# An antibody Fv against a Marispirochaeta GST N-terminal domain-containing protein

The starting design is an antibody Fv that sits across strands, loops and a helix of a GST N-terminal domain-containing protein from Marispirochaeta. Every structure and binding outcome here comes from computation, with no experiment behind it.

Target sequence: MAKERERSWKIMFDYVDFQHREGSIKDRELKLFALSTCGFCKKAMAFLEENNLDYEYIFVDLIDSEVKNKIKADFEKRFEKKMLFPTLIVDDEEFLVGFIKFYWQKLAA

Starting design: VH: QVQLQESGPGLVKPSQTLSLTCSFSGFDSKKKLYAVGWIRQPSGKGLEWLAHIDTSGITDYNPSLKSRLTISKDTSKNQVSLKITSVTAADTAVYFCAHLDFMIAAFDYWGQGTLVTVSS VL: DIQMTQSTSSLSASVGDRVTITCRASQSVGDFLNWYQQKPGKAVKLLIYYADKLQSGVPSRFSGSGSGTDYTLTISSLQQEDFATYFCQQQFDSSPTFGQGTKLEIK

Predicted structure:
Amino acid sequence: MAKERERSWKIMFDYVDFQHREGSIKDRELKLFALSTCGFCKKAMAFLEENNLDYEYIFVDLIDSEVKNKIKADFEKRFEKKMLFPTLIVDDEEFLVGFIKFYWQKLAA
Amino acid sequence: QVQLQESGPGLVKPSQTLSLTCSFSGFDSKKKLYAVGWIRQPSGKGLEWLAHIDTSGITDYNPSLKSRLTISKDTSKNQVSLKITSVTAADTAVYFCAHLDFMIAAFDYWGQGTLVTVSS
Amino acid sequence: DIQMTQSTSSLSASVGDRVTITCRASQSVGDFLNWYQQKPGKAVKLLIYYADKLQSGVPSRFSGSGSGTDYTLTISSLQQEDFATYFCQQQFDSSPTFGQGTKLEIK
Repeated sequence: MAKERERSWKIMFDYVDFQHREGSIKDRELKLFALSTCGFCKKAMAFLEENNLDYEYIFVDLIDSEVKNKIKADFEKRFEKKMLFPTLIVDDEEFLVGFIKFYWQKLAA
Repeated sequence: QVQLQESGPGLVKPSQTLSLTCSFSGFDSKKKLYAVGWIRQPSGKGLEWLAHIDTSGITDYNPSLKSRLTISKDTSKNQVSLKITSVTAADTAVYFCAHLDFMIAAFDYWGQGTLVTVSS
Repeated sequence: DIQMTQSTSSLSASVGDRVTITCRASQSVGDFLNWYQQKPGKAVKLLIYYADKLQSGVPSRFSGSGSGTDYTLTISSLQQEDFATYFCQQQFDSSPTFGQGTKLEIK
């Protein structure tokens, strides 16, 4: 029960071909959904890298439309919110939307 | 159900320290990405954000008031407190505490407010 | 500090009217713009977050629109219970700031 539930949450979006950015701080599982031309998304990535946070990301505008639609549908089913960009999934449990620096400071602490 | 309730002195003399307490209940125990904040409203005027504190104890303050503000939490009591030093008549207001949800970037639950009057 | 301006401090309308309330930011707030309803003696209520997303439990007659610096709250068919003061608020930078409010009076 607990092991199966934990694995289910850990494999959320397992069909997504995330890119990895290695960081020395691996306290949390971080998955970033971004758009390749989005300024806030670039600021969010810079914050994660400046703070040595290990994370995965995908540029949703650069992938197949069927995969993109599935990502948005699965996110909305899980969180009952539309996915906006950038969105950072934290430990497959919660998310941060947009780049609001003081919300993200918790990740570096 | 989410509830927040402010508690304060009602009347404070100028130059004294104003102390406020927010007691809350009904927060989802699984949520970690939120803060509790303080917002005030002078009579017939707009709302002014003062400070907030998150679940890890990280604080942020309104820069125009930062030198006079201290926010703290007591996790065991589900309480967040705010102190404002050296009060003047300009600090007379209704004081609200509110839940700041990081997932929607908004103050989604508020208390009913408590009036504090600074008068000699 | 990002200044939020609601140019109309008070507005009168009748039940059934379509009402719009405007809000202007001193700089772009990237759709991090919220709307709140305040009634005397009551807790402030979140209506709209992220510029146009309706909070759970808020009637569908409320909607938000706008981008950049200019935002609008719309009530499509005003009801008796909509008498209140409405505030916009930005959540873009480290210091959330509010508009001064628009008081909606129902005749």

Binder residues carry HC or LC for the heavy or light chain, and residues without a prefix belong to the target. Numbering runs sequentially along each chain.

HC L33 lies against V90, E94, L96 and K106, while HC T55 and HC S56 hydrogen-bond to K106. CDR-H3 gathers around Y103, and the light chain covers K81, L84 and V97. Each candidate is made from the working design, the best so far, and judged against it.

## Around target F102 and Y103

For HC F102M + LC K53W + LC S94Y, predicted binding is lower. The methionine keeps Y103 and reaches target F102, but gives up L96. The tryptophan spreads over E76, E80, K81 and K82, while the tyrosine finds no lasting partner. HC L33 also loses V90 and its backbone hydrogen bond to E94, so losses along the strands may outweigh the added surface.

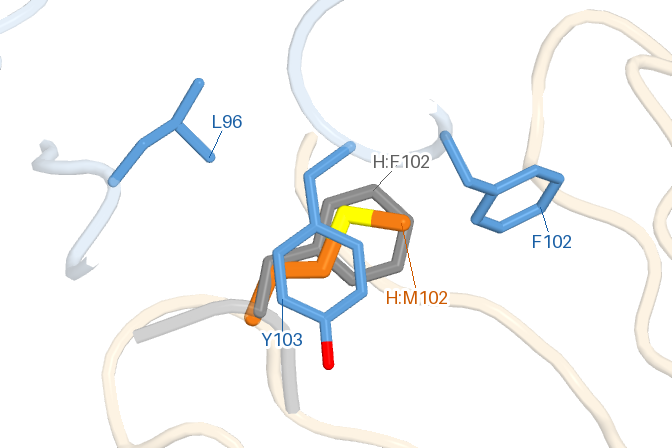
HC F102M beside L96, F102 and Y103, with the old side chain gray, the new one orange and target residues blue. These views use one predicted model apiece and draw its polar contacts as dashes; the text goes by what most predictions agree on, which may be fewer bonds.

The predicted effect of HC D60N is an improvement. The aspartate only grazes target F102, whereas the asparagine settles against it, plausibly because a neutral amide is easier to bury beside a ring than a charge. HC I58 gains A109, though HC K32 loses its backbone bond to K106. This becomes the working design.

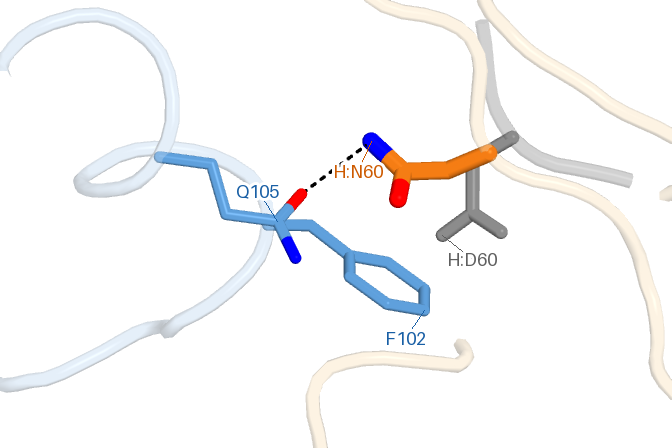
HC D60N with target F102 and Q105.

According to the prediction, the HC A105M variant binds far worse than the working design. Methionine meets Y103 as alanine does, but LC Q91 loses that ring, HC H52 loses target F102 and HC I58 loses A109. The longer side chain probably crowds a snug site.

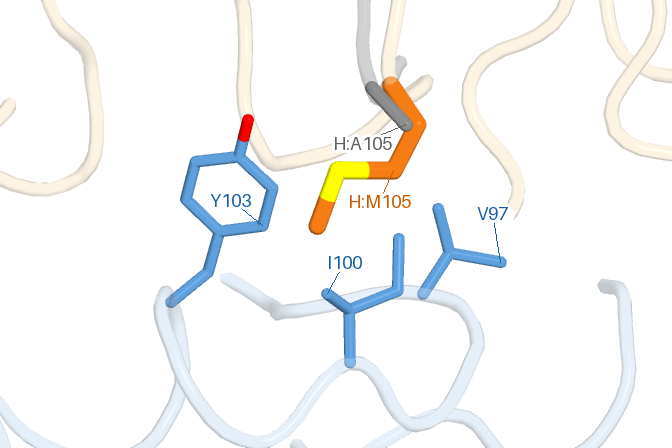
HC A105M with target V97, I100 and Y103.

## CDR-H2 and the other loops facing the helix

The binder is next changed by HC S56W + HC A106F + LC Y50V, and a large predicted impairment follows. In the working design, these positions respectively bond to K106, skim Y103, and cover L84 and V97. The candidate cannot be placed reliably, so its contacts offer no explanation.

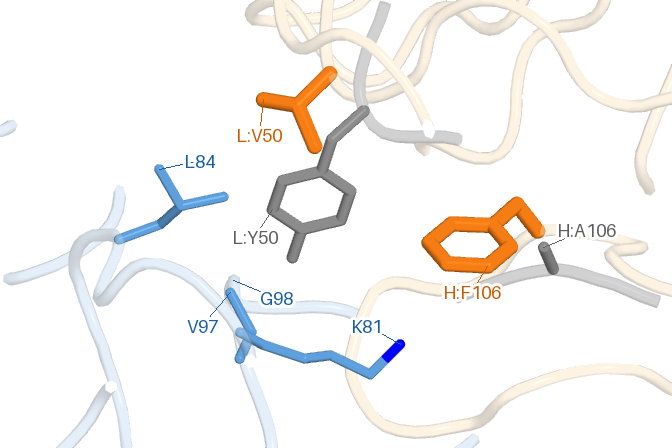
LC Y50V and HC A106F with target K81, L84, V97 and G98.

With HC N60F, the modelled interface is likely far worse than the working design's. The asparagine rests on target F102, but phenylalanine yields no dependable binding geometry. There may be room here for a modest neutral group and none for a second ring.

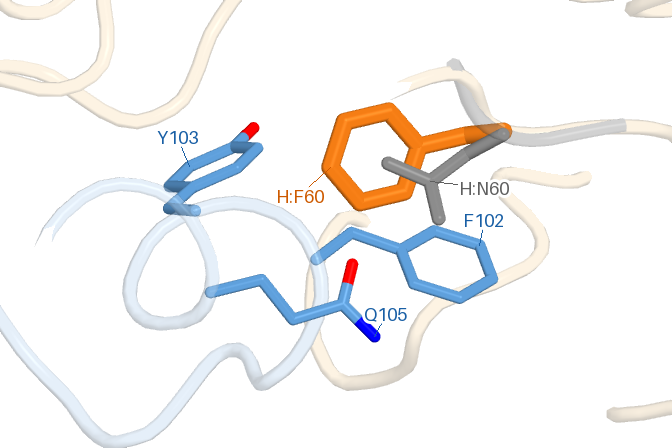
HC N60F laid onto the earlier design's pose, with target F102, Y103 and Q105.

Note that HC K32N + HC L33F + HC S56D is expected to weaken the complex. HC N32 adds a backbone bond to K106, HC F33 reaches L107, and HC D56 replaces a hydrogen bond to K106 with a salt bridge. Elsewhere only HC I58's contact with A109 goes, so the contacts do not readily explain the decline.

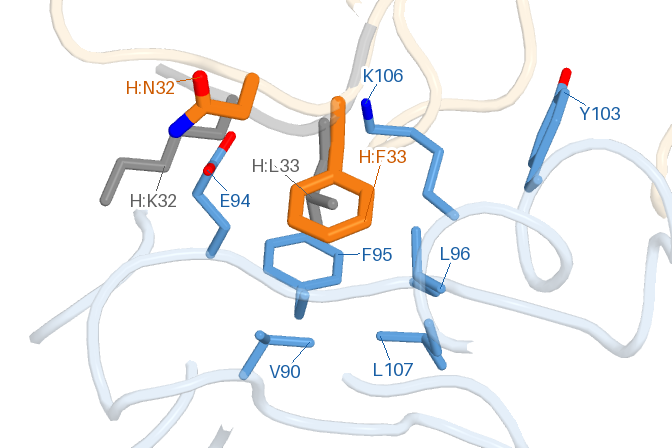
HC L33F and HC K32N with target V90, E94, L96, K106 and L107.

For HC H52I + HC A105V + LC S94I, computed binding is lower. HC I52 no longer rests on target F102, HC V105 trades Y103 for V97, and LC Q91 loses Y103 too. LC I94 leans on target F102 but cannot make the serine's hydrogen bond to its backbone. Any of these could loosen the hold on the helix.

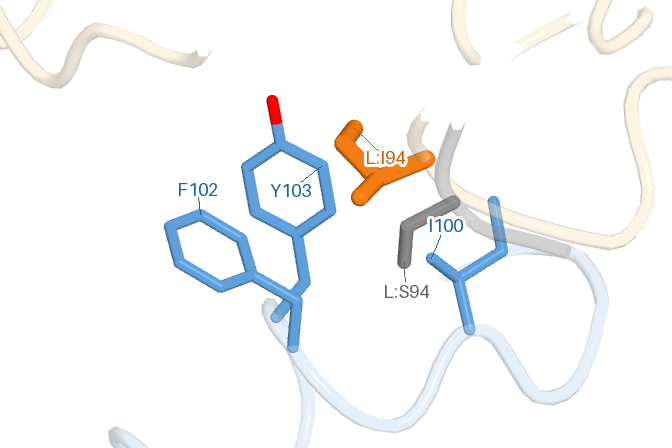
LC S94I with target I100, F102 and Y103, the old binder laid onto the new pose.

The effect of HC T55W on predicted binding is a large reduction. Threonine hydrogen-bonds to K106, and with tryptophan no trustworthy pose emerges. Both the missing hydroxyl and the added bulk are plausible causes.

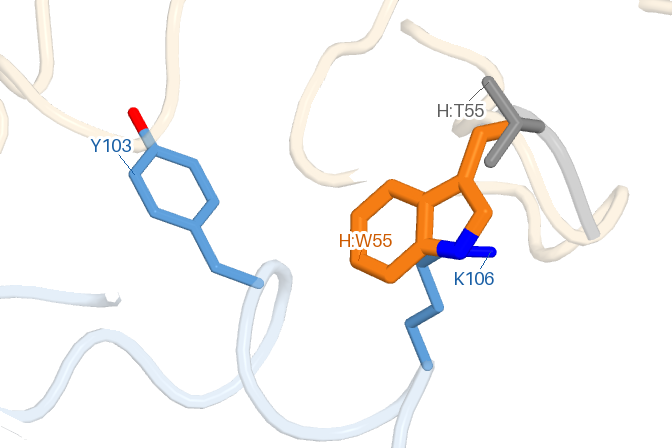
HC T55W laid onto the earlier design's pose, with target Y103 and K106.

## The strands and the K82 loop

According to the prediction, HC L33F + LC K53E + LC D93N binds better than the working design. Phenylalanine keeps the leucine's contacts and adds L107. LC E53 lies against K82, where the lysine had no stable partner, and LC N93 just brushes I100. LC Y50 also reaches K82, and LC D52 forms a salt bridge with it. Placing negative charge beside a target lysine is an appealing explanation, though no mutation is isolated. All three are carried forward.

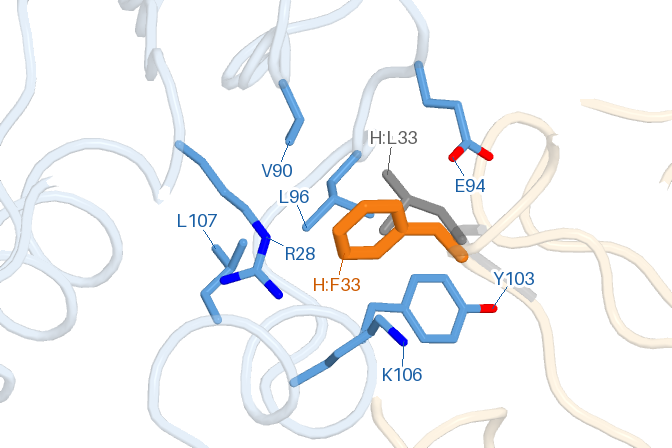
HC L33F with target R28, V90, E94, L96, K106 and L107.

The next candidate carries HC A105P + LC E53Q + LC S95F, and what follows is a severe impairment of modelled binding. Proline still meets Y103, but glutamine lets go of K82, LC F95 finds nothing to hold, and HC I104 leaves K81. LC Q91 gains a hydrogen bond to Y103, which apparently cannot offset the lost lysine contacts or possible strain from proline.

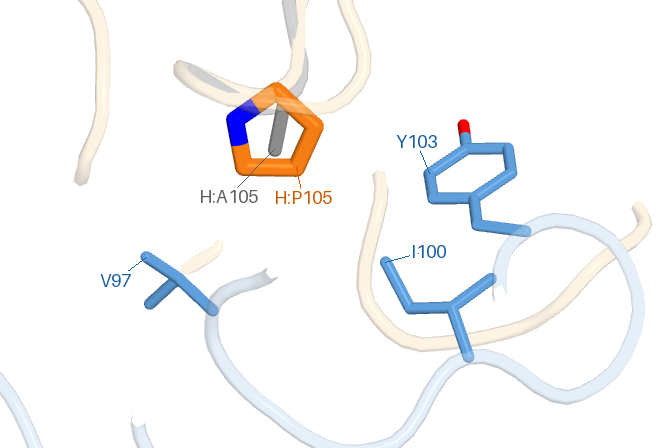
HC A105P with target V97, I100 and Y103.

With HC F33Y + LC F92S, the computed interface is likely better than the working design's. Tyrosine retains the ring's contacts and adds a hydrogen bond to R28, while the serine largely gives up F40. HC F102 now pairs backbone to backbone with V97, and HC S56 touches K106 without bonding to it. The new hydrogen bonds may account for the gain, and both mutations join the working design.

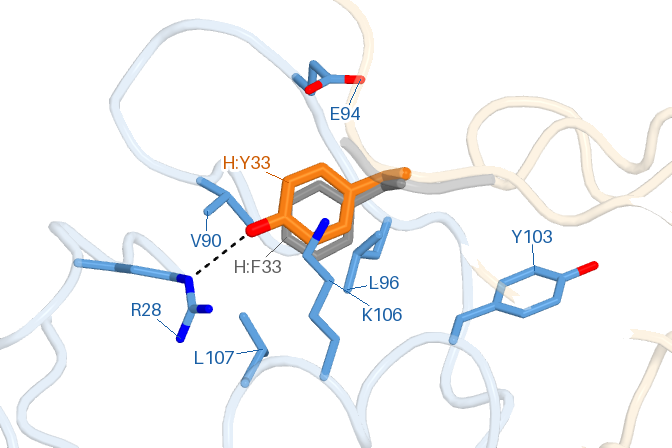
HC F33Y with target R28, V90, E94, L96, K106 and L107.

HC Y33L + HC M103Q is expected to weaken the complex. Leucine loses R28, V90 and L107. Glutamine stays on F95 and bonds to its backbone, but the backbone pairing with V97 disappears, and HC M103's replacement is accompanied by LC D31 and LC F32 leaving L84. Thinner coverage of the strands is a reasonable reading.

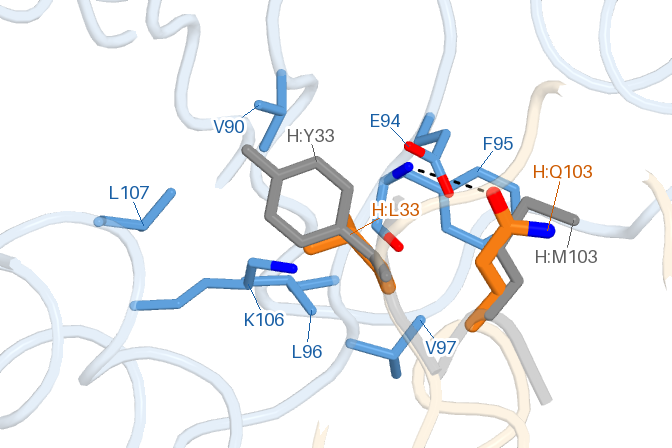
HC Y33L and HC M103Q with target V90, E94, F95, L96 and L107.

For HC K31H, predicted binding is steady. Histidine hydrogen-bonds to E94, which the lysine scarcely reaches, while HC Y33 slips off L107. The two changes may cancel, and the working design keeps its lysine.

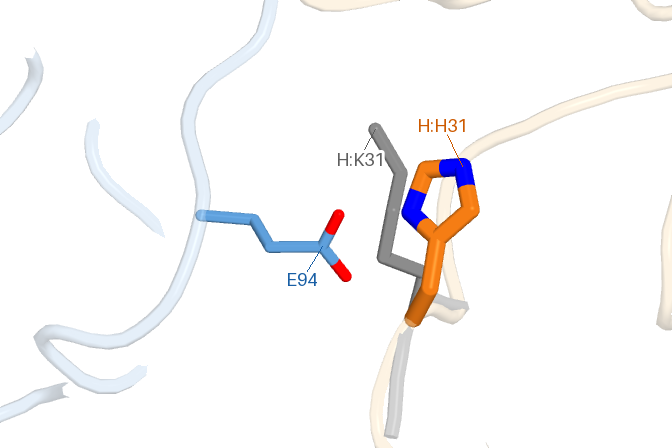
HC K31H with target E94.

The computed effect of HC Y33F + HC M103Q is a reduction in binding. Phenylalanine preserves the ring's packing but lacks the hydroxyl for R28, and glutamine lies on F95 as methionine does. The V97 pairing and the same L84 contacts go again, suggesting that a ring alone is insufficient in this combination.

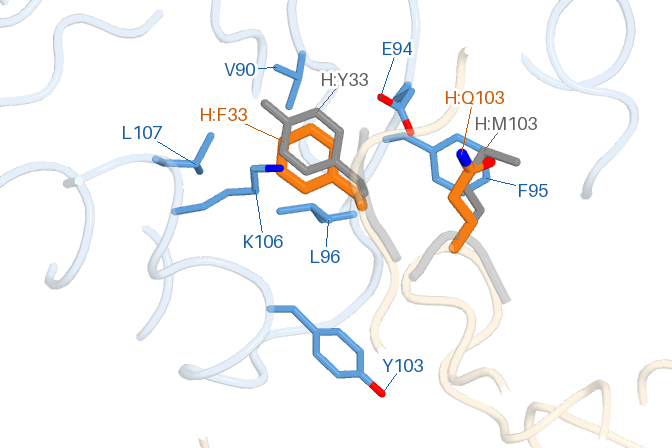
HC Y33F and HC M103Q with target V90, E94, F95, L96 and L107.

## The start of the helix and its surroundings

According to the prediction, HC K31R + HC T59Y + LC Q91W binds far worse. Tryptophan sits on I100 where glutamine met Y103, arginine bonds to the F79 backbone, and HC Y59 stays marginal. The whole binder shifts, gaining bonds to Y103 and K106 but losing both backbone bonds of HC K32 and the bond from HC Y33 to R28. Unseating CDR-H1 is probably costly.

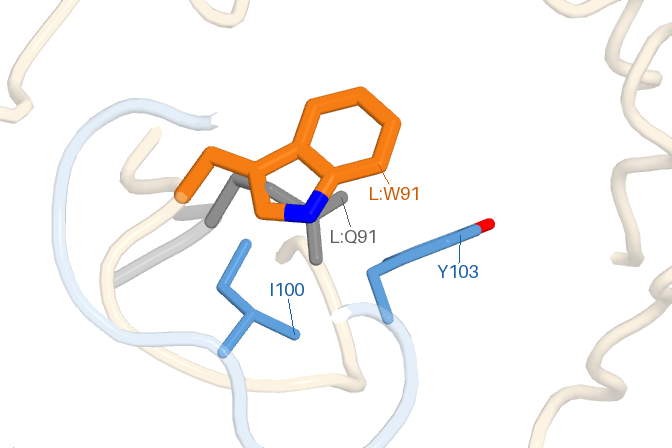
LC Q91W with target I100 and Y103.

Changing the binder by HC Y33L + HC L100M + LC Y50R brings a large predicted impairment. Leucine again loses R28, V90 and L107, and the V97 pairing goes, though methionine keeps Y103. Arginine retains L84 and V97 and bonds to the K82 backbone, but its charge may sit poorly near K81 and K82.

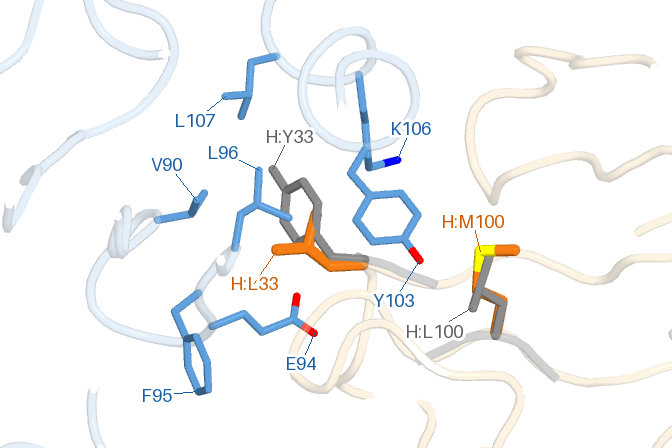
HC Y33L and HC L100M with target V90, E94, L96, Y103 and L107.

With HC M103Q + LC S94D, the modelled interface is likely worse. Aspartate keeps the serine's bonds to the backbone of K101 and target F102 and adds packing there, while glutamine stays on F95. LC Y49 loses K81, and LC D31 and LC F32 lose L84. That retreat from L84 occurs in every candidate carrying HC M103Q, which casts suspicion on it, although it is never tested alone.

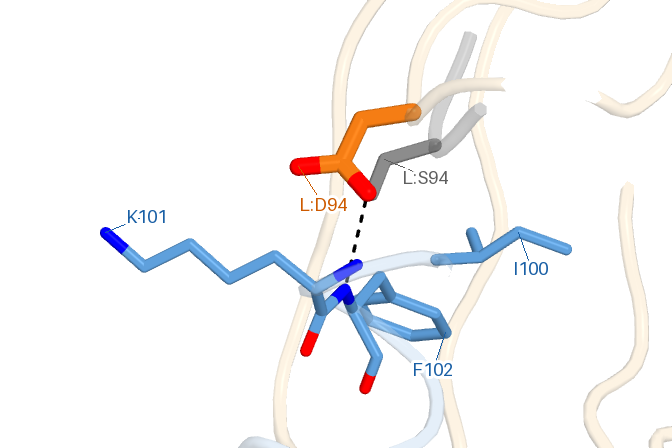
LC S94D with target I100, K101 and F102.

Note that HC T55V + HC A105Y is expected to weaken the complex greatly. No reliable pose is available to explain it. Valine lacks the hydroxyl that suits K106, and tyrosine may overfill the alanine's place beside Y103.

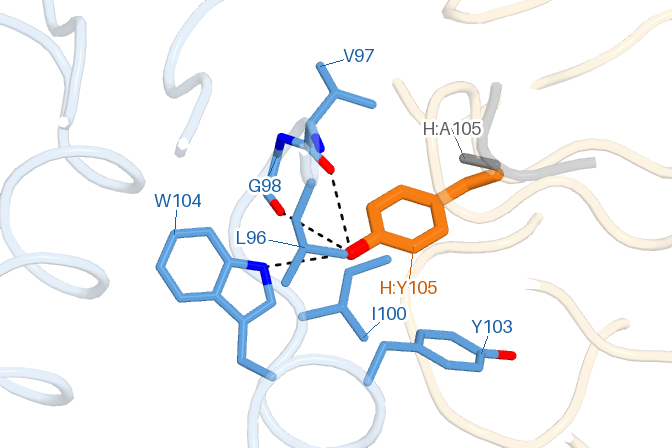
HC A105Y with target L96, V97, G98, I100, Y103 and W104.

## The interface as a whole

The best design in the series carries HC L33Y + HC D60N + LC K53E + LC F92S + LC D93N relative to the start. It is predicted to bind far better than the starting design, and its interface is modelled with confidence.

Final design: VH: QVQLQESGPGLVKPSQTLSLTCSFSGFDSKKKYYAVGWIRQPSGKGLEWLAHIDTSGITNYNPSLKSRLTISKDTSKNQVSLKITSVTAADTAVYFCAHLDFMIAAFDYWGQGTLVTVSS VL: DIQMTQSTSSLSASVGDRVTITCRASQSVGDFLNWYQQKPGKAVKLLIYYADELQSGVPSRFSGSGSGTDYTLTISSLQQEDFATYFCQQQSNSSPTFGQGTKLEIK

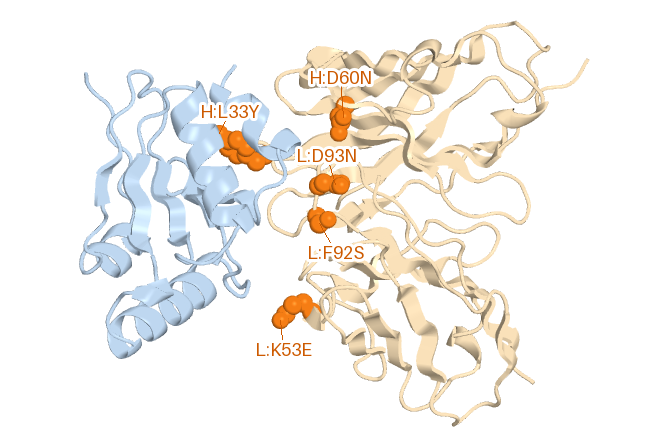
The final complex, with the target pale blue, the binder pale orange and side chains that differ from the start as orange spheres.

Along the strands, the predictions favor tyrosine at HC 33, its ring against V90, L96 and L107 and its hydroxyl available to R28. They also favor keeping hydrophobic HC F102 and HC M103 over L96 and F95. Near K82, they favor aromatic LC Y50 with acidic LC D52 and LC E53. These preferences rest on contacts and combined mutations, so individual credit is uncertain.

Along the helix, single mutations give firmer evidence. The predictions favor a compact neutral amide at HC 60 against target F102, threonine at HC 55 to bond with K106, and small alanine at HC 105 beside Y103. Bulk at these three positions is the clearest thing to avoid. More tentatively, the predictions disfavor glutamine at HC 103, a large ring at LC 91 and positive charge facing K82.